Scientist: The target is a DNA mimic protein DMP19 C-terminal domain-containing protein from Bacteroidota, possibly just one domain of it.

Target sequence: MKRLDSARKSPSDVFRNEIIAETVVTHLMKTQETLTNEELIDYVYYDIAGKYLNEKINDWSQTKLWYNTVLELSEPVRYTYGIGVLNMQVMNGGFEQYYDNDYGIFAEETLNGLKKIGAELTFELLKSSVEIMKKHKEPKMDLFDFITESKYWENKEIEQVLDRVTEEYWNLEDKENLTELLGNYLRNCEIK

Starting nanobody: QVQLQESGGGLVQAGGSLRLSCTTSGFKRRYSDMSWFRQAPGEEREFVGEILGREGSTRYADSVKGRFTISRDNAKNTFYLQMNSLKTEDTAVYYCARRVFYGRPYGREEFYDPWGQGTQVTVSS

Predicted structure:
Amino acid sequence: MKRLDSARKSPSDVFRNEIIAETVVTHLMKTQETLTNEELIDYVYYDIAGKYLNEKINDWSQTKLWYNTVLELSEPVRYTYGIGVLNMQVMNGGFEQYYDNDYGIFAEETLNGLKKIGAELTFELLKSSVEIMKKHKEPKMDLFDFITESKYWENKEIEQVLDRVTEEYWNLEDKENLTELLGNYLRNCEIK
Amino acid sequence: QVQLQESGGGLVQAGGSLRLSCTTSGFKRRYSDMSWFRQAPGEEREFVGEILGREGSTRYADSVKGRFTISRDNAKNTFYLQMNSLKTEDTAVYYCARRVFYGRPYGREEFYDPWGQGTQVTVSS
Repeated sequence: MKRLDSARKSPSDVFRNEIIAETVVTHLMKTQETLTNEELIDYVYYDIAGKYLNEKINDWSQTKLWYNTVLELSEPVRYTYGIGVLNMQVMNGGFEQYYDNDYGIFAEETLNGLKKIGAELTFELLKSSVEIMKKHKEPKMDLFDFITESKYWENKEIEQVLDRVTEEYWNLEDKENLTELLGNYLRNCEIK
Repeated sequence: QVQLQESGGGLVQAGGSLRLSCTTSGFKRRYSDMSWFRQAPGEEREFVGEILGREGSTRYADSVKGRFTISRDNAKNTFYLQMNSLKTEDTAVYYCARRVFYGRPYGREEFYDPWGQGTQVTVSS
């Protein structure tokens, strides 16, 4: 999965016409067998998840709306979104950015996805980040609220763990290929 | 609540320079990414450029490449748009905006929230 390239036009610009939406989906499914793993992931992430989220979310500061809308996605699409945002955030600014931008609200769903696709090394790093958050969470506060409401960044043990798993994540490209694992998973899924 | 505030707009003669600032507040800590847009009267908002990531990679619309430079000062929670060799067609309200949906496509308004209130830049001939 790649960092953002904001200056370039994207495949989803081609799909803005509501009149041809059903035809476009049918055509893409017919060509799905010829897509690379990267192209298949991009289709699911941008043209399925991204389209749905942009249609449903009018105010992205409403984190519960955002969270619940992602849960409406089908399992393959939800896992693709969760793993996609994990990779983009961590590669851009580390696990610190992932949590600071509230993407950590999807961490437990993303763990399920990583396990499903067999991304064991990535799974352990994300799990470590979740465990240190849970260790310092007040007993009455759920993890969602701890991530979105607390000052977790003031905790030095959290900071040290997030820094460590970020460094390890940046070195995983030689050991675990998320694009191949996720793409292979998606090829065996019925994507609706 | 994350908030963005632009400043530094004004009247400048063609060929001149101007530096805009985007001050951020309500972030839990320093935010590394920021995008700039502009809107001329009667037109839609147009992507100008962005700065992304810890390394501060920048990208620009073709219409401003080589003339505009985006930078940031993390200690001041501020992003900058340095505009040189200004042209009358650069006249617009300039906005900074936070990206909320990462990836492609780029430069579309629905992928950004919040937006600053804007600062007017007027380039006279």

With each chain numbered sequentially, not by an antibody scheme, where does the binder sit?

Colleague: On a mostly helical surface, where the target's Tyr45, Tyr46 and Trp60 offer aromatic contacts and a polar, acidic stretch runs from Asn92 to Asp102. All structures and binding effects here are computed predictions, not measurements.

Scientist: What does Y102P in CDR3 do?

Colleague: It is predicted to improve binding and gives us the working design. Tyrosine lies against the target's Met88 and Gln89. Proline keeps the backbone hydrogen bond to target Tyr45 and nestles against Val85, Met88 and Tyr103. Its compact ring may suit this hydrophobic patch, though the pose also shifts.

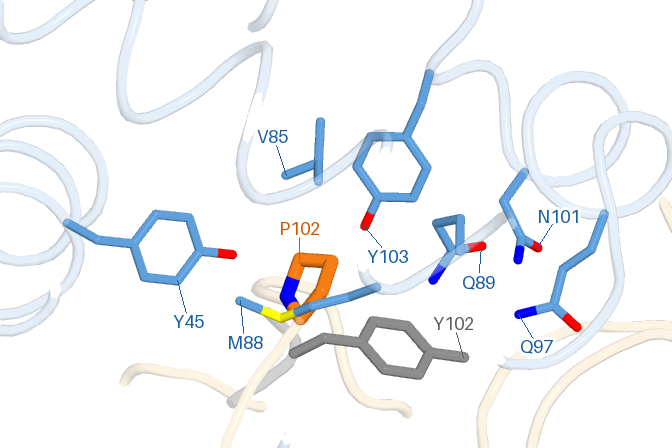
Y102P is shown near Tyr45, Val85, Met88 and Tyr103, with the old side chain gray, the new one orange and target residues blue. Each close-up shows one of several predicted models, with close polar atoms joined by dashes; a bond that most other predictions lack is treated as absent in the text.

Scientist: And D113I, further along CDR3?

Colleague: Predicted affinity is far lower. Isoleucine removes a like-charge pairing with target Asp59 and still touches Trp60, but loses the hydrogen bond to Trp60's backbone as the binder moves. That bond probably outweighs the repulsion.

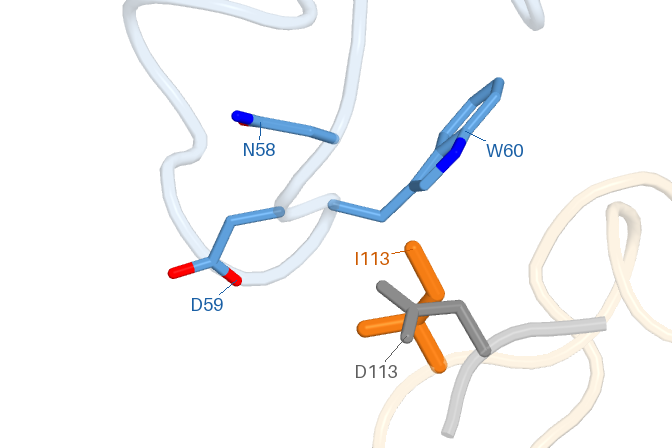
D113I is shown beside target Asp59 and Trp60.

Scientist: What about L52I in CDR2?

Colleague: This mutant ranks lower. Leucine rests on target Asn92 and bonds to it through the backbone, whereas isoleucine only grazes it. Branching nearer the backbone may disturb the loop's fit.

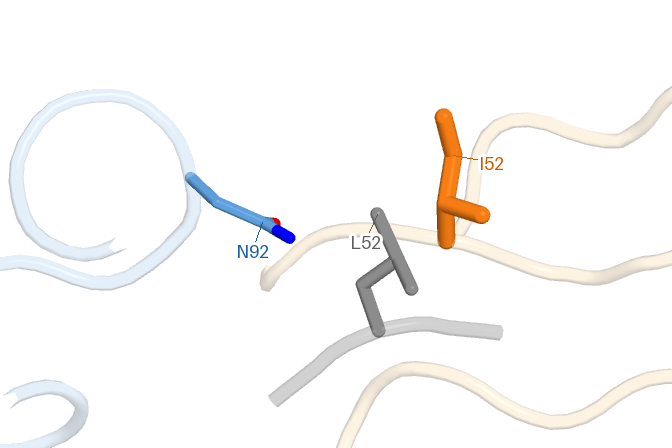
L52I is shown with target Asn92.

Scientist: How does P102M compare?

Colleague: Predicted binding is reduced. Methionine retains contact with the target's Tyr45, Met88 and Tyr103 but loses Val85. A flexible chain may hold the loop less well than proline.

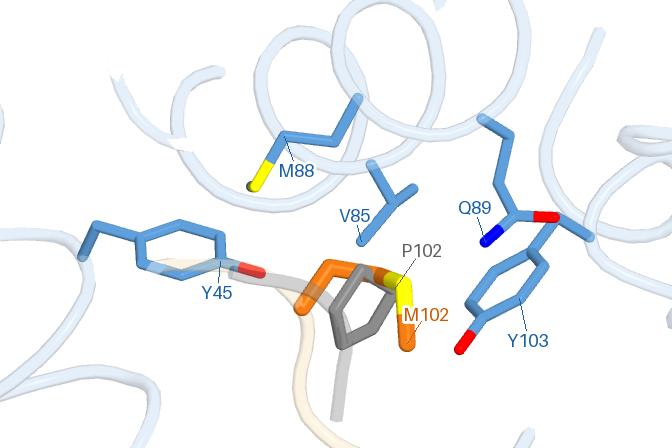
P102M appears among target Tyr45, Val85, Met88 and Tyr103.

Scientist: And P102W?

Colleague: Predicted binding is essentially unchanged, so proline stays. Tryptophan keeps the bond to target Tyr45 and, in a shifted pose, meets Gln89, Asn92 and Tyr103. Evidently neither small size nor touching Val85 is essential.

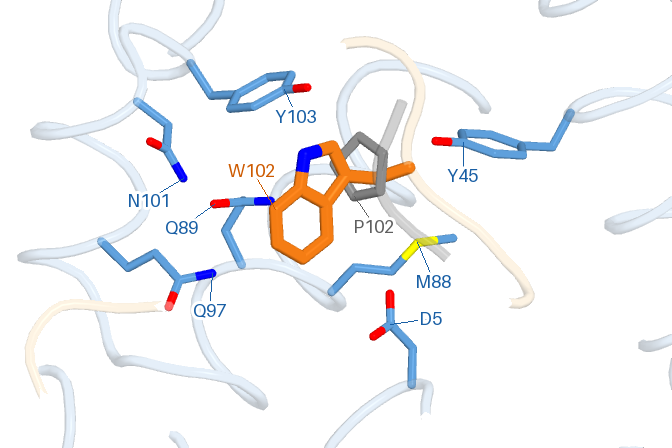
P102W appears near target Tyr45, Gln89 and Tyr103.

Scientist: What happens with G53P in CDR2?

Colleague: It is predicted to impair binding. Either residue only brushes the target's Asn92 and Gln97, so the effect looks indirect. Proline may constrain the loop: the pose moves, and binder Arg54 loses its packing against target Glu96.

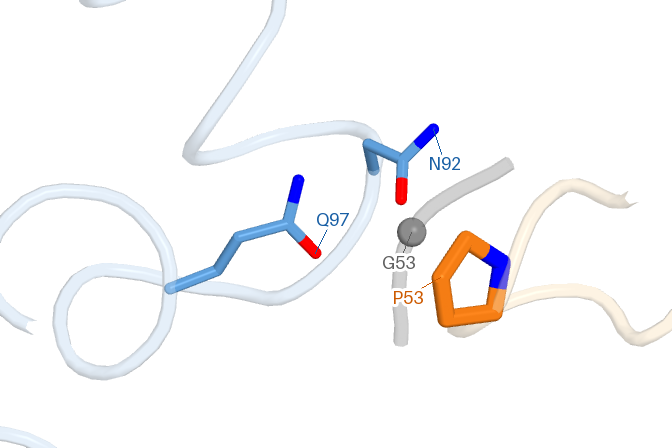
G53P is shown near target Asn92 and Gln97, with the old binder laid onto the new pose.

Scientist: And V100Y in CDR3?

Colleague: It ranks far lower. Valine leans on target Trp60; tyrosine does too, adding hydrogen bonds to Trp60 and Tyr103. Those gains don't explain the result, although the larger ring may be hard to accommodate.

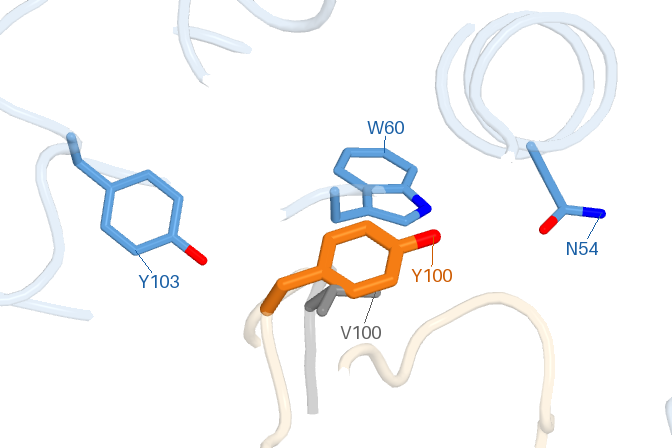
V100Y is shown with target Asn54, Trp60 and Tyr103.

Scientist: What about L52E/V100P/R104P together?

Colleague: Predicted binding is greatly reduced, with no reliable placement of the binder. The replaced residues engage the target's Asn92, Trp60, and Asp42 and Tyr46, respectively. The prolines might distort CDR3, but no single change can be blamed.

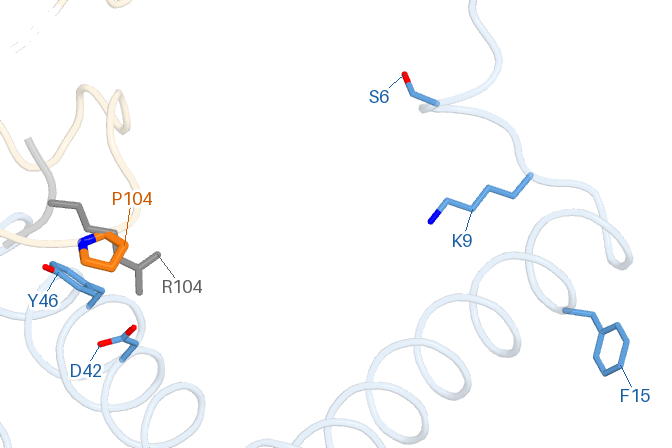
R104P is shown near target Asp42 and Tyr46.

Scientist: How does R108K in CDR3 fare?

Colleague: It ranks about the same and isn't kept. Arginine touches target Ile20 and forms a salt bridge with Asp47; lysine instead sits near the target's positive Arg16. The lost contacts apparently contribute little.

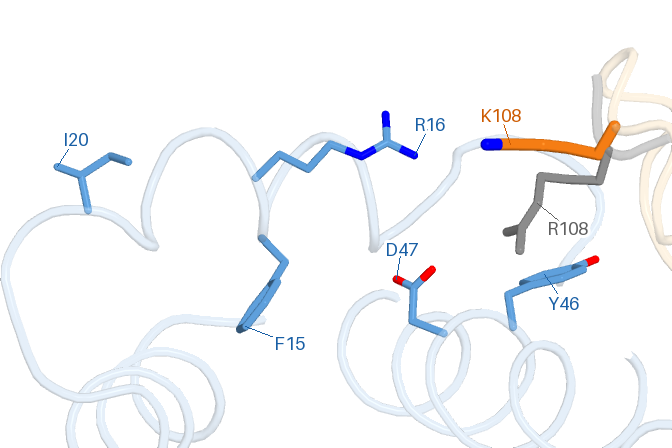
R108K appears beside target Arg16, Ile20 and Asp47.

Scientist: And K28R/L52E/E55R, across CDR1 and CDR2?

Colleague: Predicted affinity is higher, and all three enter the working design. Arg28 keeps lysine's salt bridge to target Asp102 and adds packing on Thr148 and a bond to its backbone. Glu52 hydrogen-bonds to target Asn92 without leucine's packing, while Arg55 settles against that asparagine, which glutamate scarcely reaches. Arginine plausibly suits this acidic surface, but the contributions can't be separated.

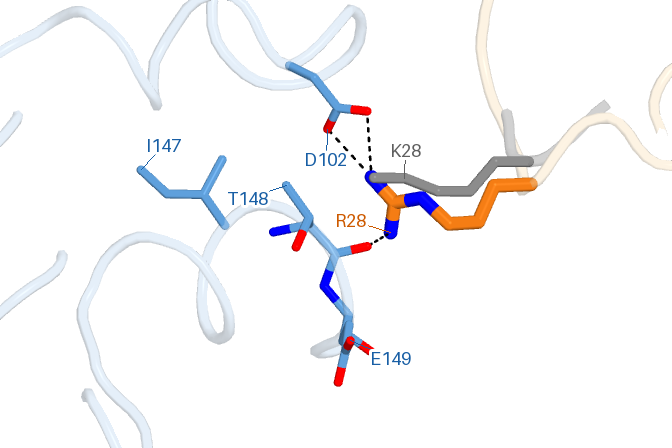
K28R is shown with target Asp102 and Thr148.

Scientist: What does G103D do in CDR3?

Colleague: It is predicted to impair binding severely, and no dependable pose emerges. Glycine lightly touches the target's Tyr46 and Met88, where there may be little room for a charged side chain.

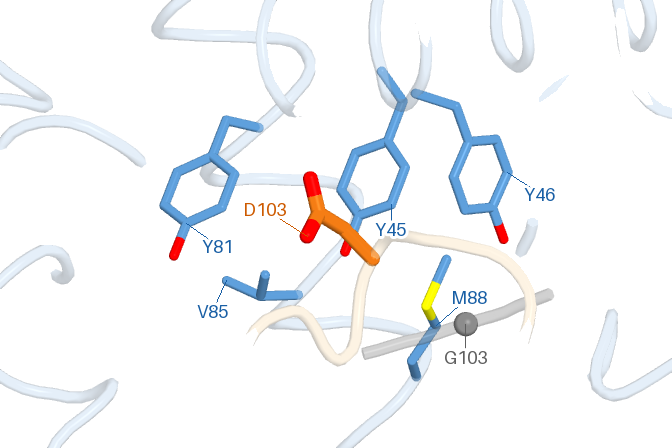
G103D is laid onto the earlier design's pose near target Tyr46 and Met88.

Scientist: And R29D in CDR1?

Colleague: Predicted affinity is much lower, and the pose is uncertain. Arginine forms a salt bridge with target Asp100, bonds to the backbones of Asp100 and Ile147, and lies against Tyr152 and Trp153. Aspartate is shorter and probably repelled.

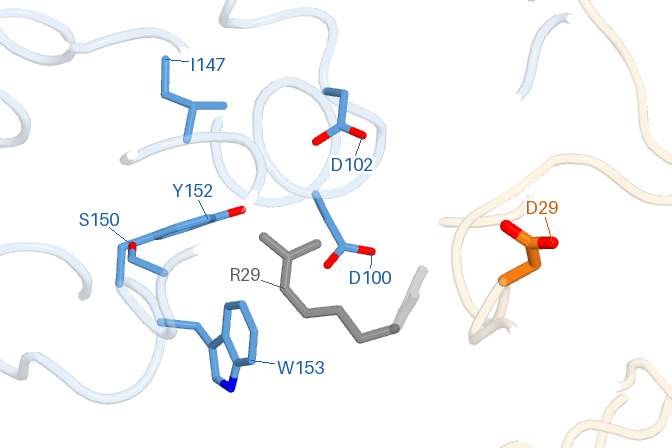
R29D is laid onto the earlier design's pose near target Asp100, Tyr152 and Trp153.

Scientist: What about V100Y in the current working design?

Colleague: Again it ranks far lower. Tyrosine keeps valine's contact with target Trp60 and bonds to Asn54 and Tyr103, but binder Tyr31 loses its backbone bond to target Asp100. Extra bulk here may compromise the fit elsewhere.

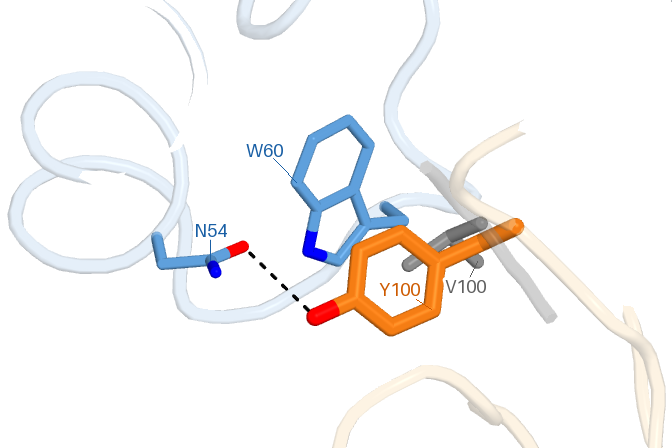
V100Y appears beside target Asn54 and Trp60.

Scientist: And R28S/Y31Q/G53D?

Colleague: Predicted binding is sharply reduced, with no trustworthy pose. The mutant removes the arginine paired with target Asp102 and the ring resting on Asp100, and replaces a glycine near Asn92 with an acid. Any of these could contribute.

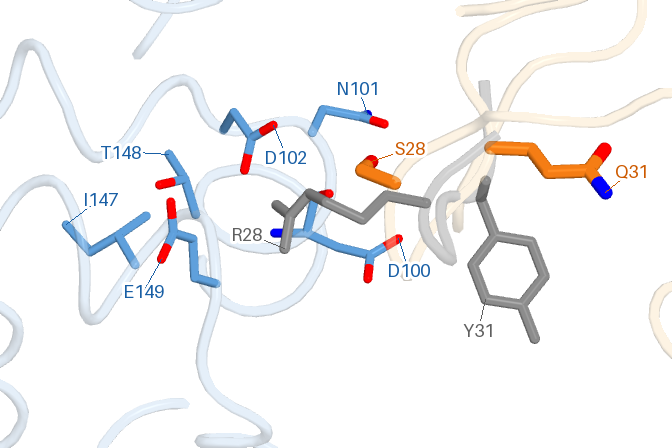
R28S and Y31Q are laid onto the earlier design's pose near target Asp100, Asn101, Asp102 and Thr148.

Scientist: How does R104G in CDR3 fare?

Colleague: It ranks higher and joins the working design. Arginine's backbone bonds to target Tyr46, which glycine hardly touches. Elsewhere, binder Arg54 and Arg55 gain hydrogen bonds to target Asn92 and Met91, although binder Glu52 loses its own to Asn92. A more flexible CDR3 may let the other loops settle.

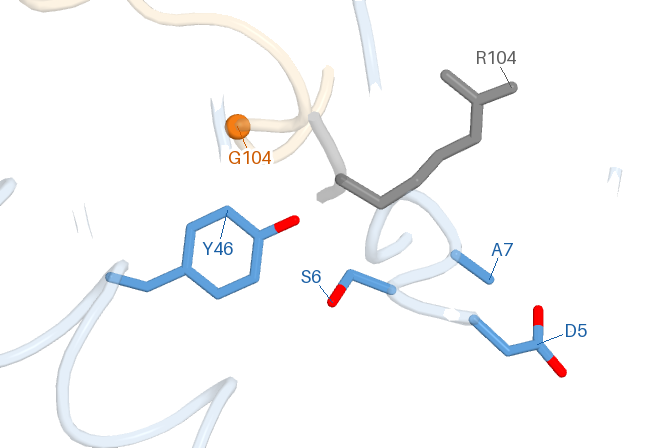
R104G is shown near target Ser6 and Tyr46.

Scientist: What about S32L/R54Y/G104R, spanning all three loops?

Colleague: Predicted affinity is lower. Leu32 loses serine's hydrogen bond to target Asn101, and Tyr54 loses arginine's salt bridge to target Glu96. Arg104 regains its bond to target Tyr46 but reverses a favorable change. The pose shifts too, and the blame can't be apportioned.

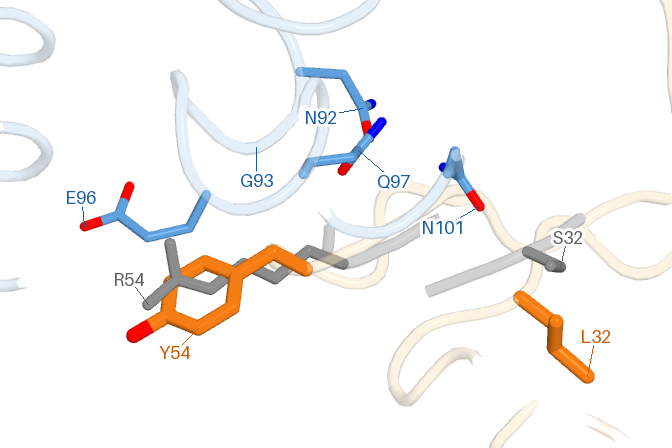
R54Y and S32L appear with target Asn92, Glu96 and Asn101.

Scientist: And Y31N in CDR1?

Colleague: It is predicted to impair binding greatly. Tyrosine spreads across the target's Glu96, Gln97 and Asp100, with hydrogen bonds to Glu96 and Asp100. Asparagine merely grazes target Asn101, and binder Arg29 and Arg30 lose contacts too, suggesting the ring supports the whole loop.

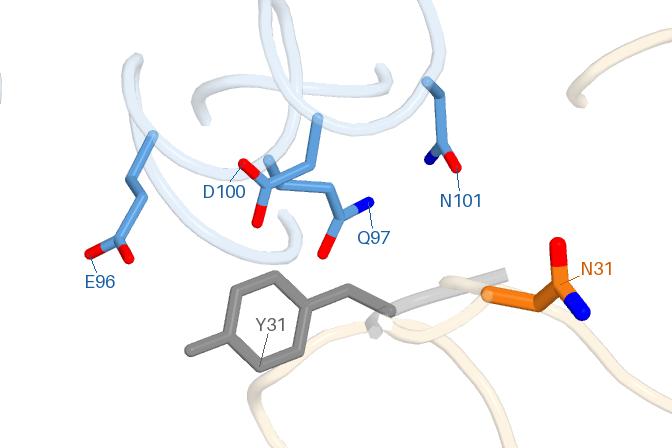
Y31N is shown with target Glu96, Gln97, Asp100 and Asn101.

Scientist: Which design ranks highest overall?

Colleague: The one carrying K28R/L52E/E55R/Y102P/R104G. Its predicted affinity is far higher than the starting nanobody's, and its interface is modelled with confidence.

Its sequence: QVQLQESGGGLVQAGGSLRLSCTTSGFRRRYSDMSWFRQAPGEEREFVGEIEGRRGSTRYADSVKGRFTISRDNAKNTFYLQMNSLKTEDTAVYYCARRVFPGGPYGREEFYDPWGQGTQVTVSS

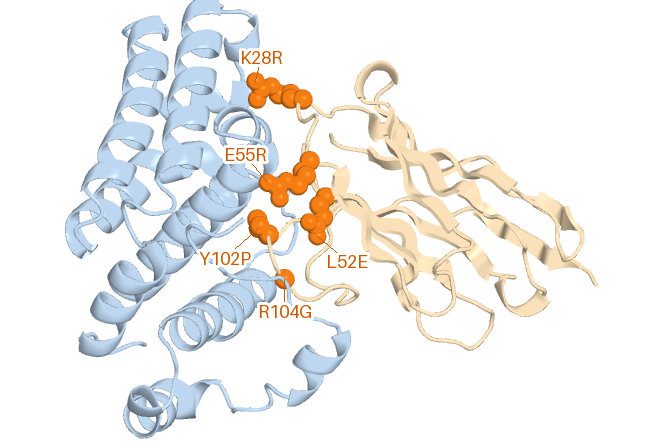
The final complex shows the target in pale blue and the binder in pale orange, with side chains that differ from the start as orange spheres.

Scientist: So what does this target want from a binder?

Colleague: The predictions favor arginines at binder positions 28, 29, 30 and 54, facing the target's Glu96, Asp100 and Asp102. Alongside them, binder Tyr31 supplies a broad ring, Ser32 a small polar partner for target Asn101, and Arg55 contact with target Asn92, though several of these are never varied alone.

In CDR3, they favor compact Val100 and hydrogen-bonding Asp113 against target Trp60, proline at 102 with tryptophan comparable, and glycine at 103 and 104. Binder Phe101, never varied, sits among the target's Tyr45, Tyr46 and Tyr81. On the binder, they argue against aspartate at 29 or 103, asparagine at 31, isoleucine at 52 or 113, proline at 53, methionine at 102, and tyrosine at 100, even when it adds hydrogen bonds.